A glutamate on a helix, with a leucine beside it and a lysine on a nearby strand, marks the site studied here on UPF0235 protein A2X36_14410 from unclassified Elusimicrobiota. The binder is a nanobody, numbered sequentially along its chain. All structures are computed, and every verdict on binding is a prediction, not a measurement.

Target: MTGVPPRIEAAVFLKLRVHPGSKKDSIAKTGPDRYEISVRAPAENGRANAACLDLLGRELGVPPRSIRLIKGGKSPSKIVEVLQR

Starting nanobody: QVQLVESGGGLVQAGGSLRLSCAASRRADSISWMAWFRQAPGKEREFVAKIAIVVGTTTYGDSVKGRFTISRDNAEYLVYLQMDSLKPEDTAVYYCAAKRSGGGRTEPEAYDYWGQGTQVTVSS

Initially, the binder's CDR1 and CDR3 loops hydrogen-bond to target Glu59, CDR1 also holds target Lys29, and CDR2 rests against target Leu60. Each mutant is built from and compared with the reference, the best design so far. All edits are to the binder.

Problem: What comes of glutamine in place of Ile31, methionine in place of Trp33, serine in place of Ala52 and tyrosine in place of Val55?

Solution: The mutant ranks far worse and cannot be placed reliably. In the reference, Trp33 bonds to the backbone of target Glu59 and Val55 lies against target Leu60 and Val82, while Ile31 and Ala52 make only glancing contact. No single edit can be blamed.

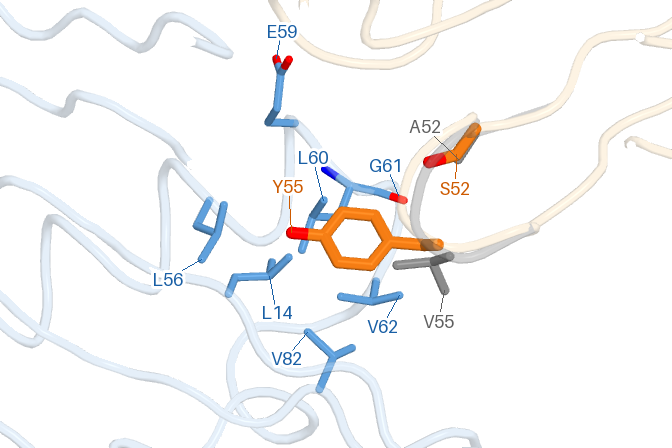
Tyrosine in place of Val55 and serine in place of Ala52, overlaid on the reference pose near target Leu60 and Val82, with old side chains gray, new ones orange and target residues blue. Each close-up shows one of several predicted models, with close polar atoms joined by dashes; a bond that most other predictions lack is treated as absent in the text.

Problem: How does serine in place of Val54, in CDR2, fare?

Solution: It ranks better and becomes the reference. Valine leaned on target Lys29 and Leu60, whereas serine hydrogen-bonds to target Tyr35. Binder Val55 also reaches target Val12, and binder Thr57 bonds to the Leu60 backbone. A small polar group seems to suit the tyrosine's hydroxyl.

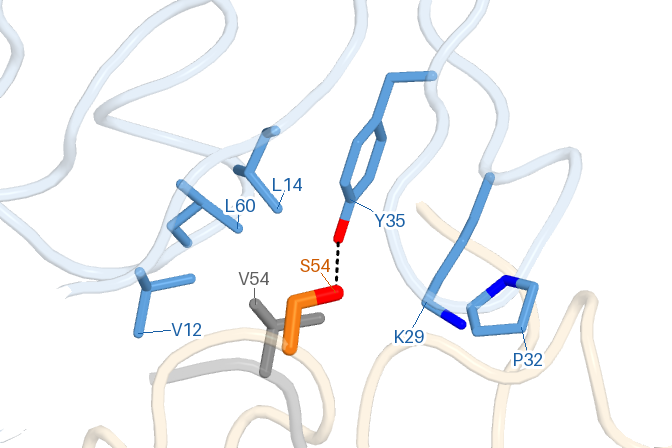
Serine in place of Val54, with target Lys29, Tyr35 and Leu60.

Problem: What about threonine in place of Ser30, in CDR1?

Solution: This ranks better and is carried forward. Serine only grazed target Lys29, but threonine sits against both Lys29 and the target's own Thr30. Its extra methyl probably fills a gap along the strand.

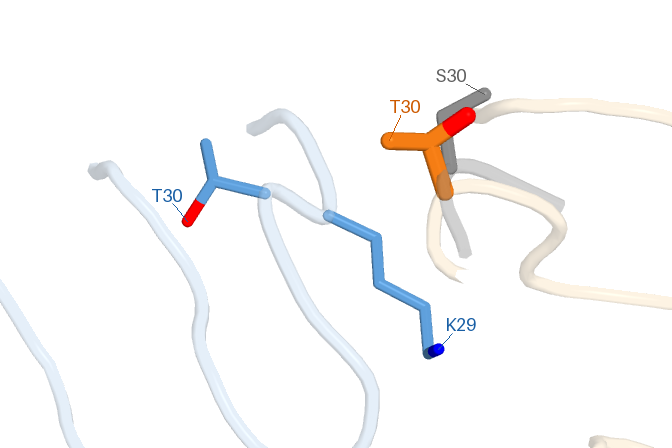
Threonine in place of Ser30, beside target Lys29 and Thr30.

Problem: What follows from isoleucine in place of Thr30, valine in place of Ile31, glycine in place of Ser32 and tyrosine in place of Gly102?

Solution: The combination ranks far worse. Position 30 loses touch with target Lys29, and position 32 gives up its hydrogen bond to target Glu59 and most of its Lys29 contact. Backbone bonds from positions 31 and 102 survive. Either loss could matter, but neither is isolated.

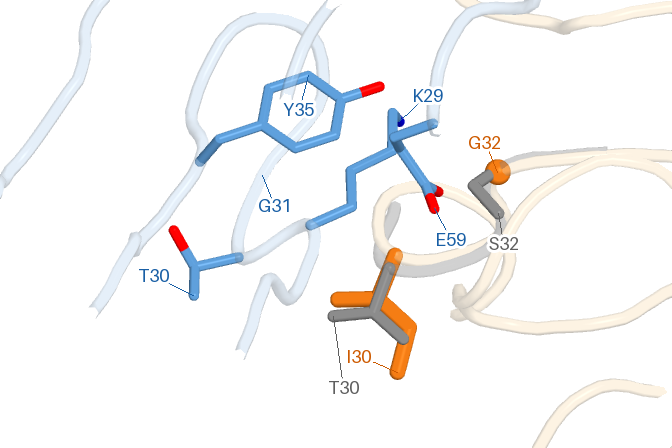
Isoleucine in place of Thr30 and glycine in place of Ser32, near target Lys29, Thr30 and Glu59.

Problem: Where does proline in place of Gly102, in CDR3, rank?

Solution: It ranks better, giving a new reference. Proline has no amide hydrogen, so glycine's backbone bond to target Glu59 goes, leaving light contact with Ile27 and Glu59. However, binder Ser101 now nestles against target Ala28 and bonds to Glu59 and the Lys29 backbone. The rigid ring may hold its neighbor in position.

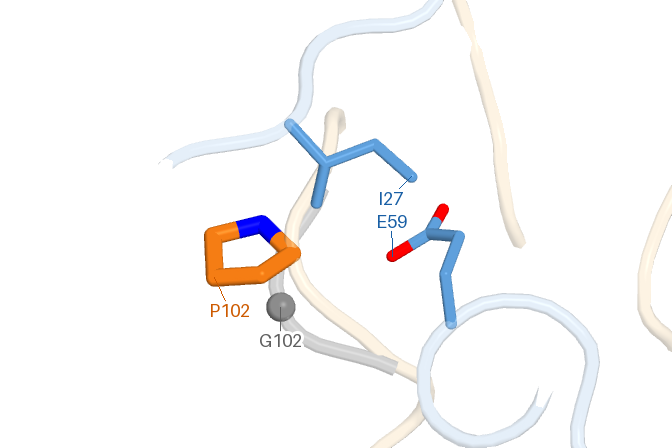
Proline in place of Gly102, near target Ile27 and Glu59.

Problem: What happens with serine back in place of Thr30?

Solution: The result ranks far worse. Snug contact with target Lys29 and Thr30 shrinks to a brush with Lys29. Binder Trp33 leaves target Leu60 and shifts its bond from the backbone of Glu59 to the side chain, and Ser101 leaves target Ala28. The methyl again appears valuable.

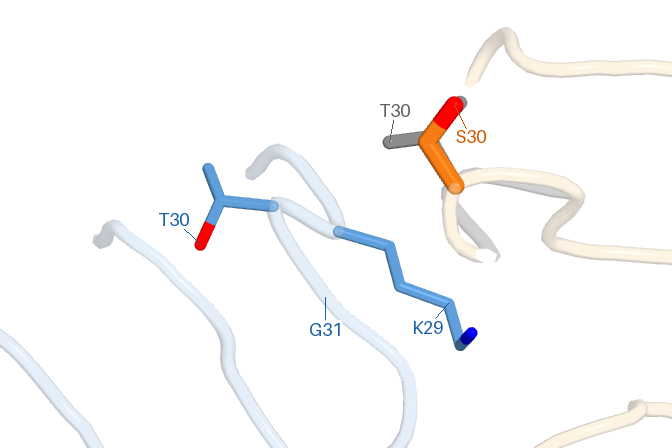
Serine in place of Thr30, with target Lys29, Thr30 and Gly31.

Problem: How does tyrosine in place of Ser101 compare?

Solution: It ranks far worse. Serine's contacts with target Ala28, Lys29 and Glu59 vanish, and tyrosine finds no lasting partner. The ring is probably too bulky for the space between strand and helix.

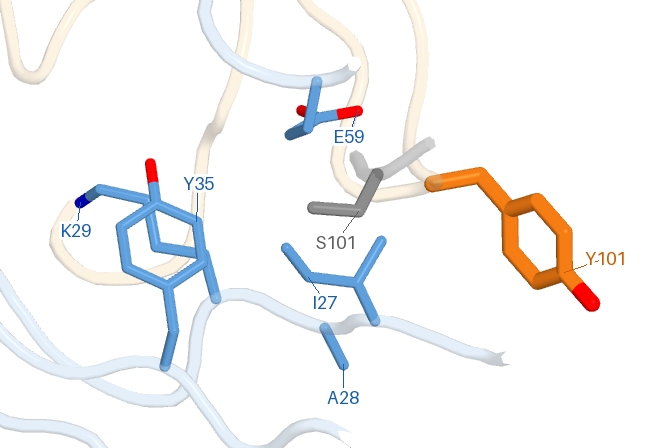
Tyrosine in place of Ser101, with target Ala28, Lys29 and Glu59.

Problem: And aspartate in place of Ser101?

Solution: This too ranks far worse. Aspartate keeps none of serine's contacts, and binder Trp33 slips off target Leu60. A carboxylate cannot donate hydrogen bonds as a hydroxyl does, and target Glu59 likely repels it.

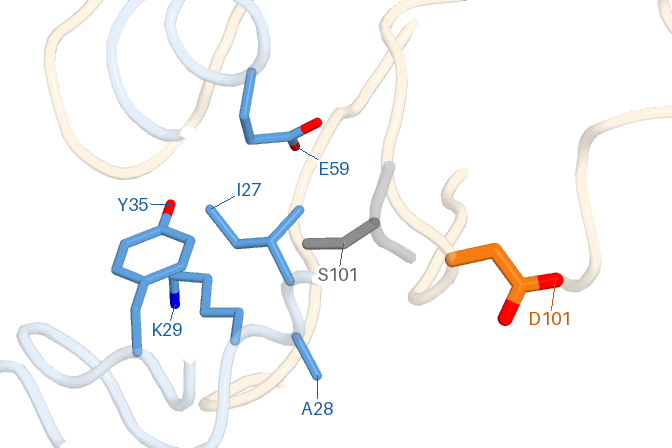
Aspartate in place of Ser101, with target Ala28, Lys29 and Glu59.

Problem: What is the effect of serine in place of Asp29, arginine in place of Ser54, alanine in place of Gly56 and glycine in place of Ser101?

Solution: The mutant ranks far worse, with no trustworthy pose. Gly56 hardly met the target, but Asp29 lay against target Gly31 and Pro32, Ser54 bonded to Tyr35, and Ser101 linked Lys29 with Glu59. The edits' separate effects are unknown.

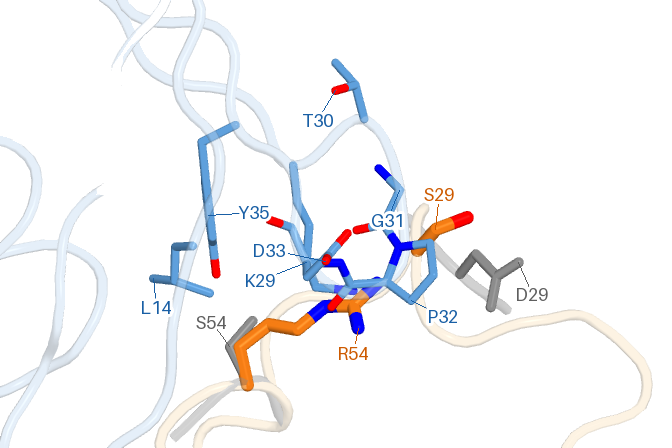
Arginine in place of Ser54 and serine in place of Asp29, overlaid on the reference pose near target Lys29, Pro32 and Tyr35.

Problem: How does asparagine in place of Ser54 do?

Solution: It ranks worse. Asparagine keeps the bond to target Tyr35, adds bonds to Lys29 and the Pro32 backbone, and touches Leu14. Yet it no longer lies against Tyr35, binder Asp29 leaves target Gly31, and binder Val55 loses its backbone bond to target Gln84. The larger side chain may displace its neighbors.

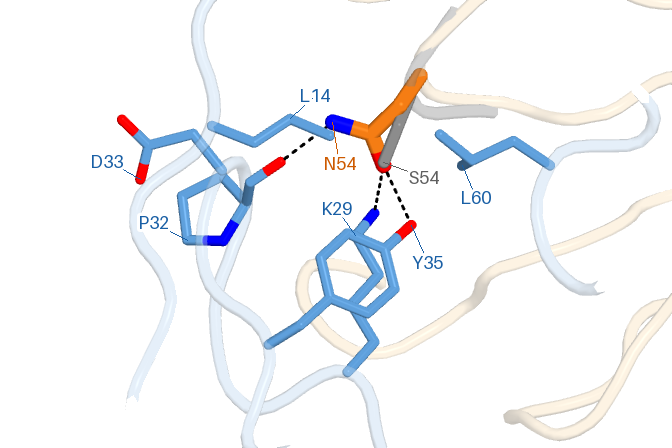
Asparagine in place of Ser54, among target Leu14, Lys29, Pro32 and Tyr35.

Problem: What does threonine in place of Ser101 do?

Solution: The mutant ranks worse. Despite retaining a hydroxyl, threonine holds none of serine's contacts, and binder Trp33 and Asp29 lose target Leu60 and Gly31, respectively. In this loop, beside Pro102, the branched side chain may be unable to settle.

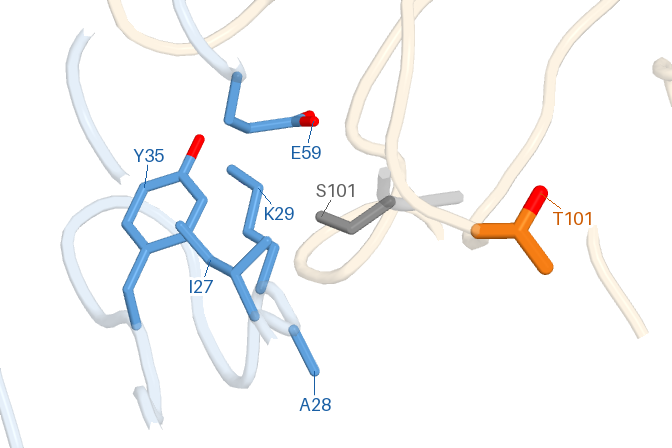
Threonine in place of Ser101, with target Ala28, Lys29 and Glu59.

Problem: What results from asparagine in place of Pro102?

Solution: It ranks far worse. The backbone bond to target Glu59 returns, but binder Ser101 loses target Ala28 and the Lys29 backbone, and Ser54 no longer rests on target Tyr35. This fits the idea that proline positions Ser101.

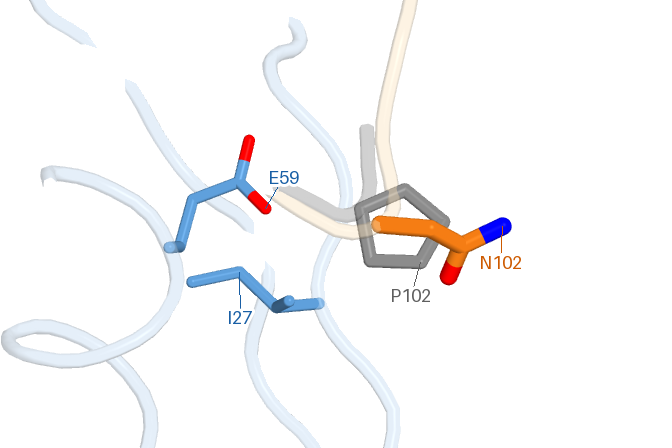
Asparagine in place of Pro102, near target Ile27 and Glu59.

Problem: How does serine in place of Gly104, further along CDR3, compare?

Solution: This mutant ranks worse. Neither residue consistently touches the target, yet binder Ser101 loses its hold on target Ala28, Lys29 and Glu59. Glycine may permit a backbone turn that the loop needs.

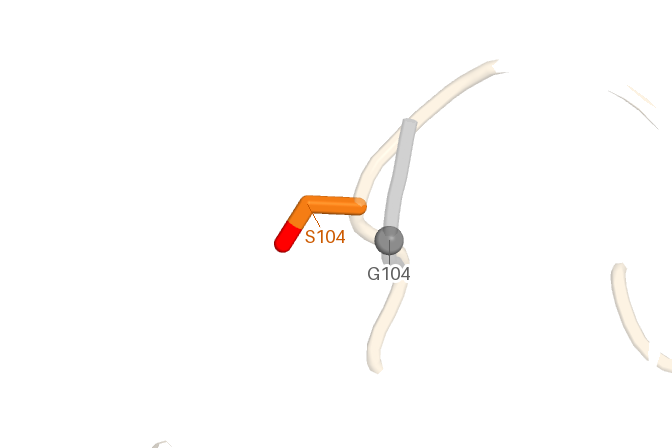
Serine in place of Gly104, with no target residue near enough to draw.

Problem: What about threonine in place of Asp29, in CDR1?

Solution: It ranks worse. The backbone bond to target Lys29 and contact with Pro32 remain, but contact with Gly31 goes. Binder Trp33 also leaves target Leu60, and Ser101 leaves target Ala28, suggesting a small shift across the interface.

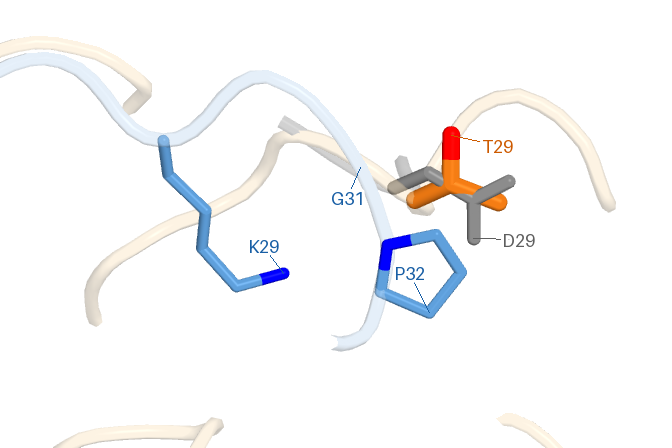
Threonine in place of Asp29, beside target Lys29, Gly31 and Pro32.

Problem: What comes of serine in place of Ala28, serine in place of Thr30, valine in place of Ser54 and glycine in place of Pro102?

Solution: Together they rank far worse. Position 28 stays clear of the target, while the other edits undo earlier gains. Position 30 merely skims target Lys29, and position 54 trades target Tyr35 for Leu60. Gly102 regains its bond to target Glu59, but binder Ile31 loses its bond to Lys29.

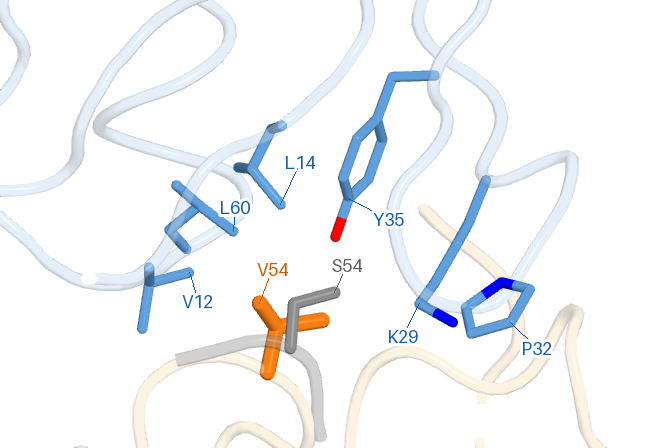
Valine in place of Ser54, with target Lys29, Tyr35 and Leu60.

Problem: What follows from asparagine in place of Ala52, alanine in place of Val55, threonine in place of Ser101 and glycine in place of Pro102?

Solution: The mutant ranks better and becomes the reference. Asn52 sits more closely against target Leu60, while Ala55 keeps Leu60 but releases Val12, Val82 and Gln84. Thr101 swaps serine's hydrogen bonds for one to the target Ile27 backbone and fits among Ile27, Ala28, Lys29, Tyr35 and Glu59. Gly102 bonds to Glu59 again. Flexible glycine may let threonine settle where proline did not, though no edit can take sole credit.

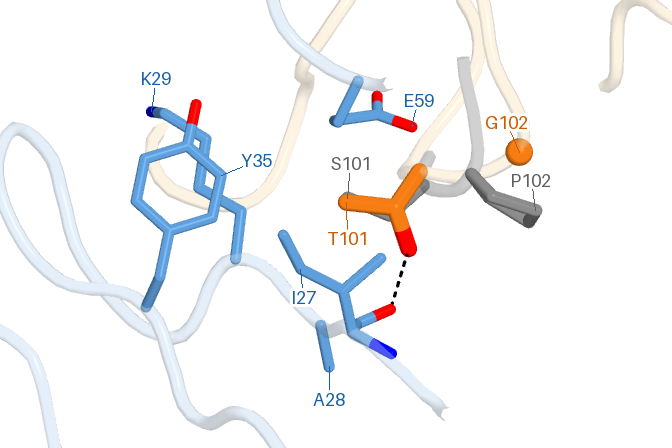
Threonine in place of Ser101 and glycine in place of Pro102, with target Ile27, Ala28, Lys29, Tyr35 and Glu59.

This mutant is the best overall, ranking far better than the start with a confidently predicted interface. It differs from the start by Thr30, Asn52, Ser54, Ala55 and Thr101.

Final nanobody: QVQLVESGGGLVQAGGSLRLSCAASRRADTISWMAWFRQAPGKEREFVAKINISAGTTTYGDSVKGRFTISRDNAEYLVYLQMDSLKPEDTAVYYCAAKRTGGGRTEPEAYDYWGQGTQVTVSS

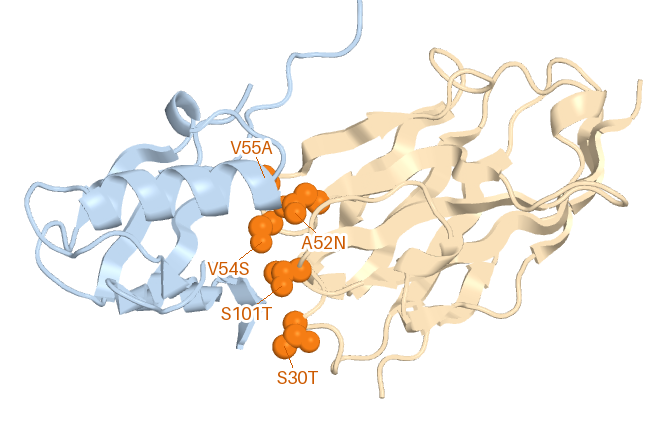
The final complex, with the target pale blue, the binder pale orange and side chains changed from the start as orange spheres.

The predictions favor a binder that grips both the strand around target Lys29 and the helix at Glu59 and Leu60. Glu59 takes hydrogen bonds from binder Ser32, Trp33 and the backbone of Gly102 and Gly103, while Leu60 is covered by binder Trp33, Asn52 and Ala55. Along the strand, binder Asp29 and Ile31 supply backbone bonds, and position 30 prefers threonine to serine. Target Tyr35 is best met by a small hydroxyl at binder position 54.

Binder position 101 calls for a small hydroxyl-bearing side chain, apparently matched to its neighbor: serine with Pro102, or threonine with Gly102 in the context tested. The predictions argue against bulk or negative charge at 101, valine or asparagine at 54, asparagine at 102, threonine at 29 and serine in place of Gly104.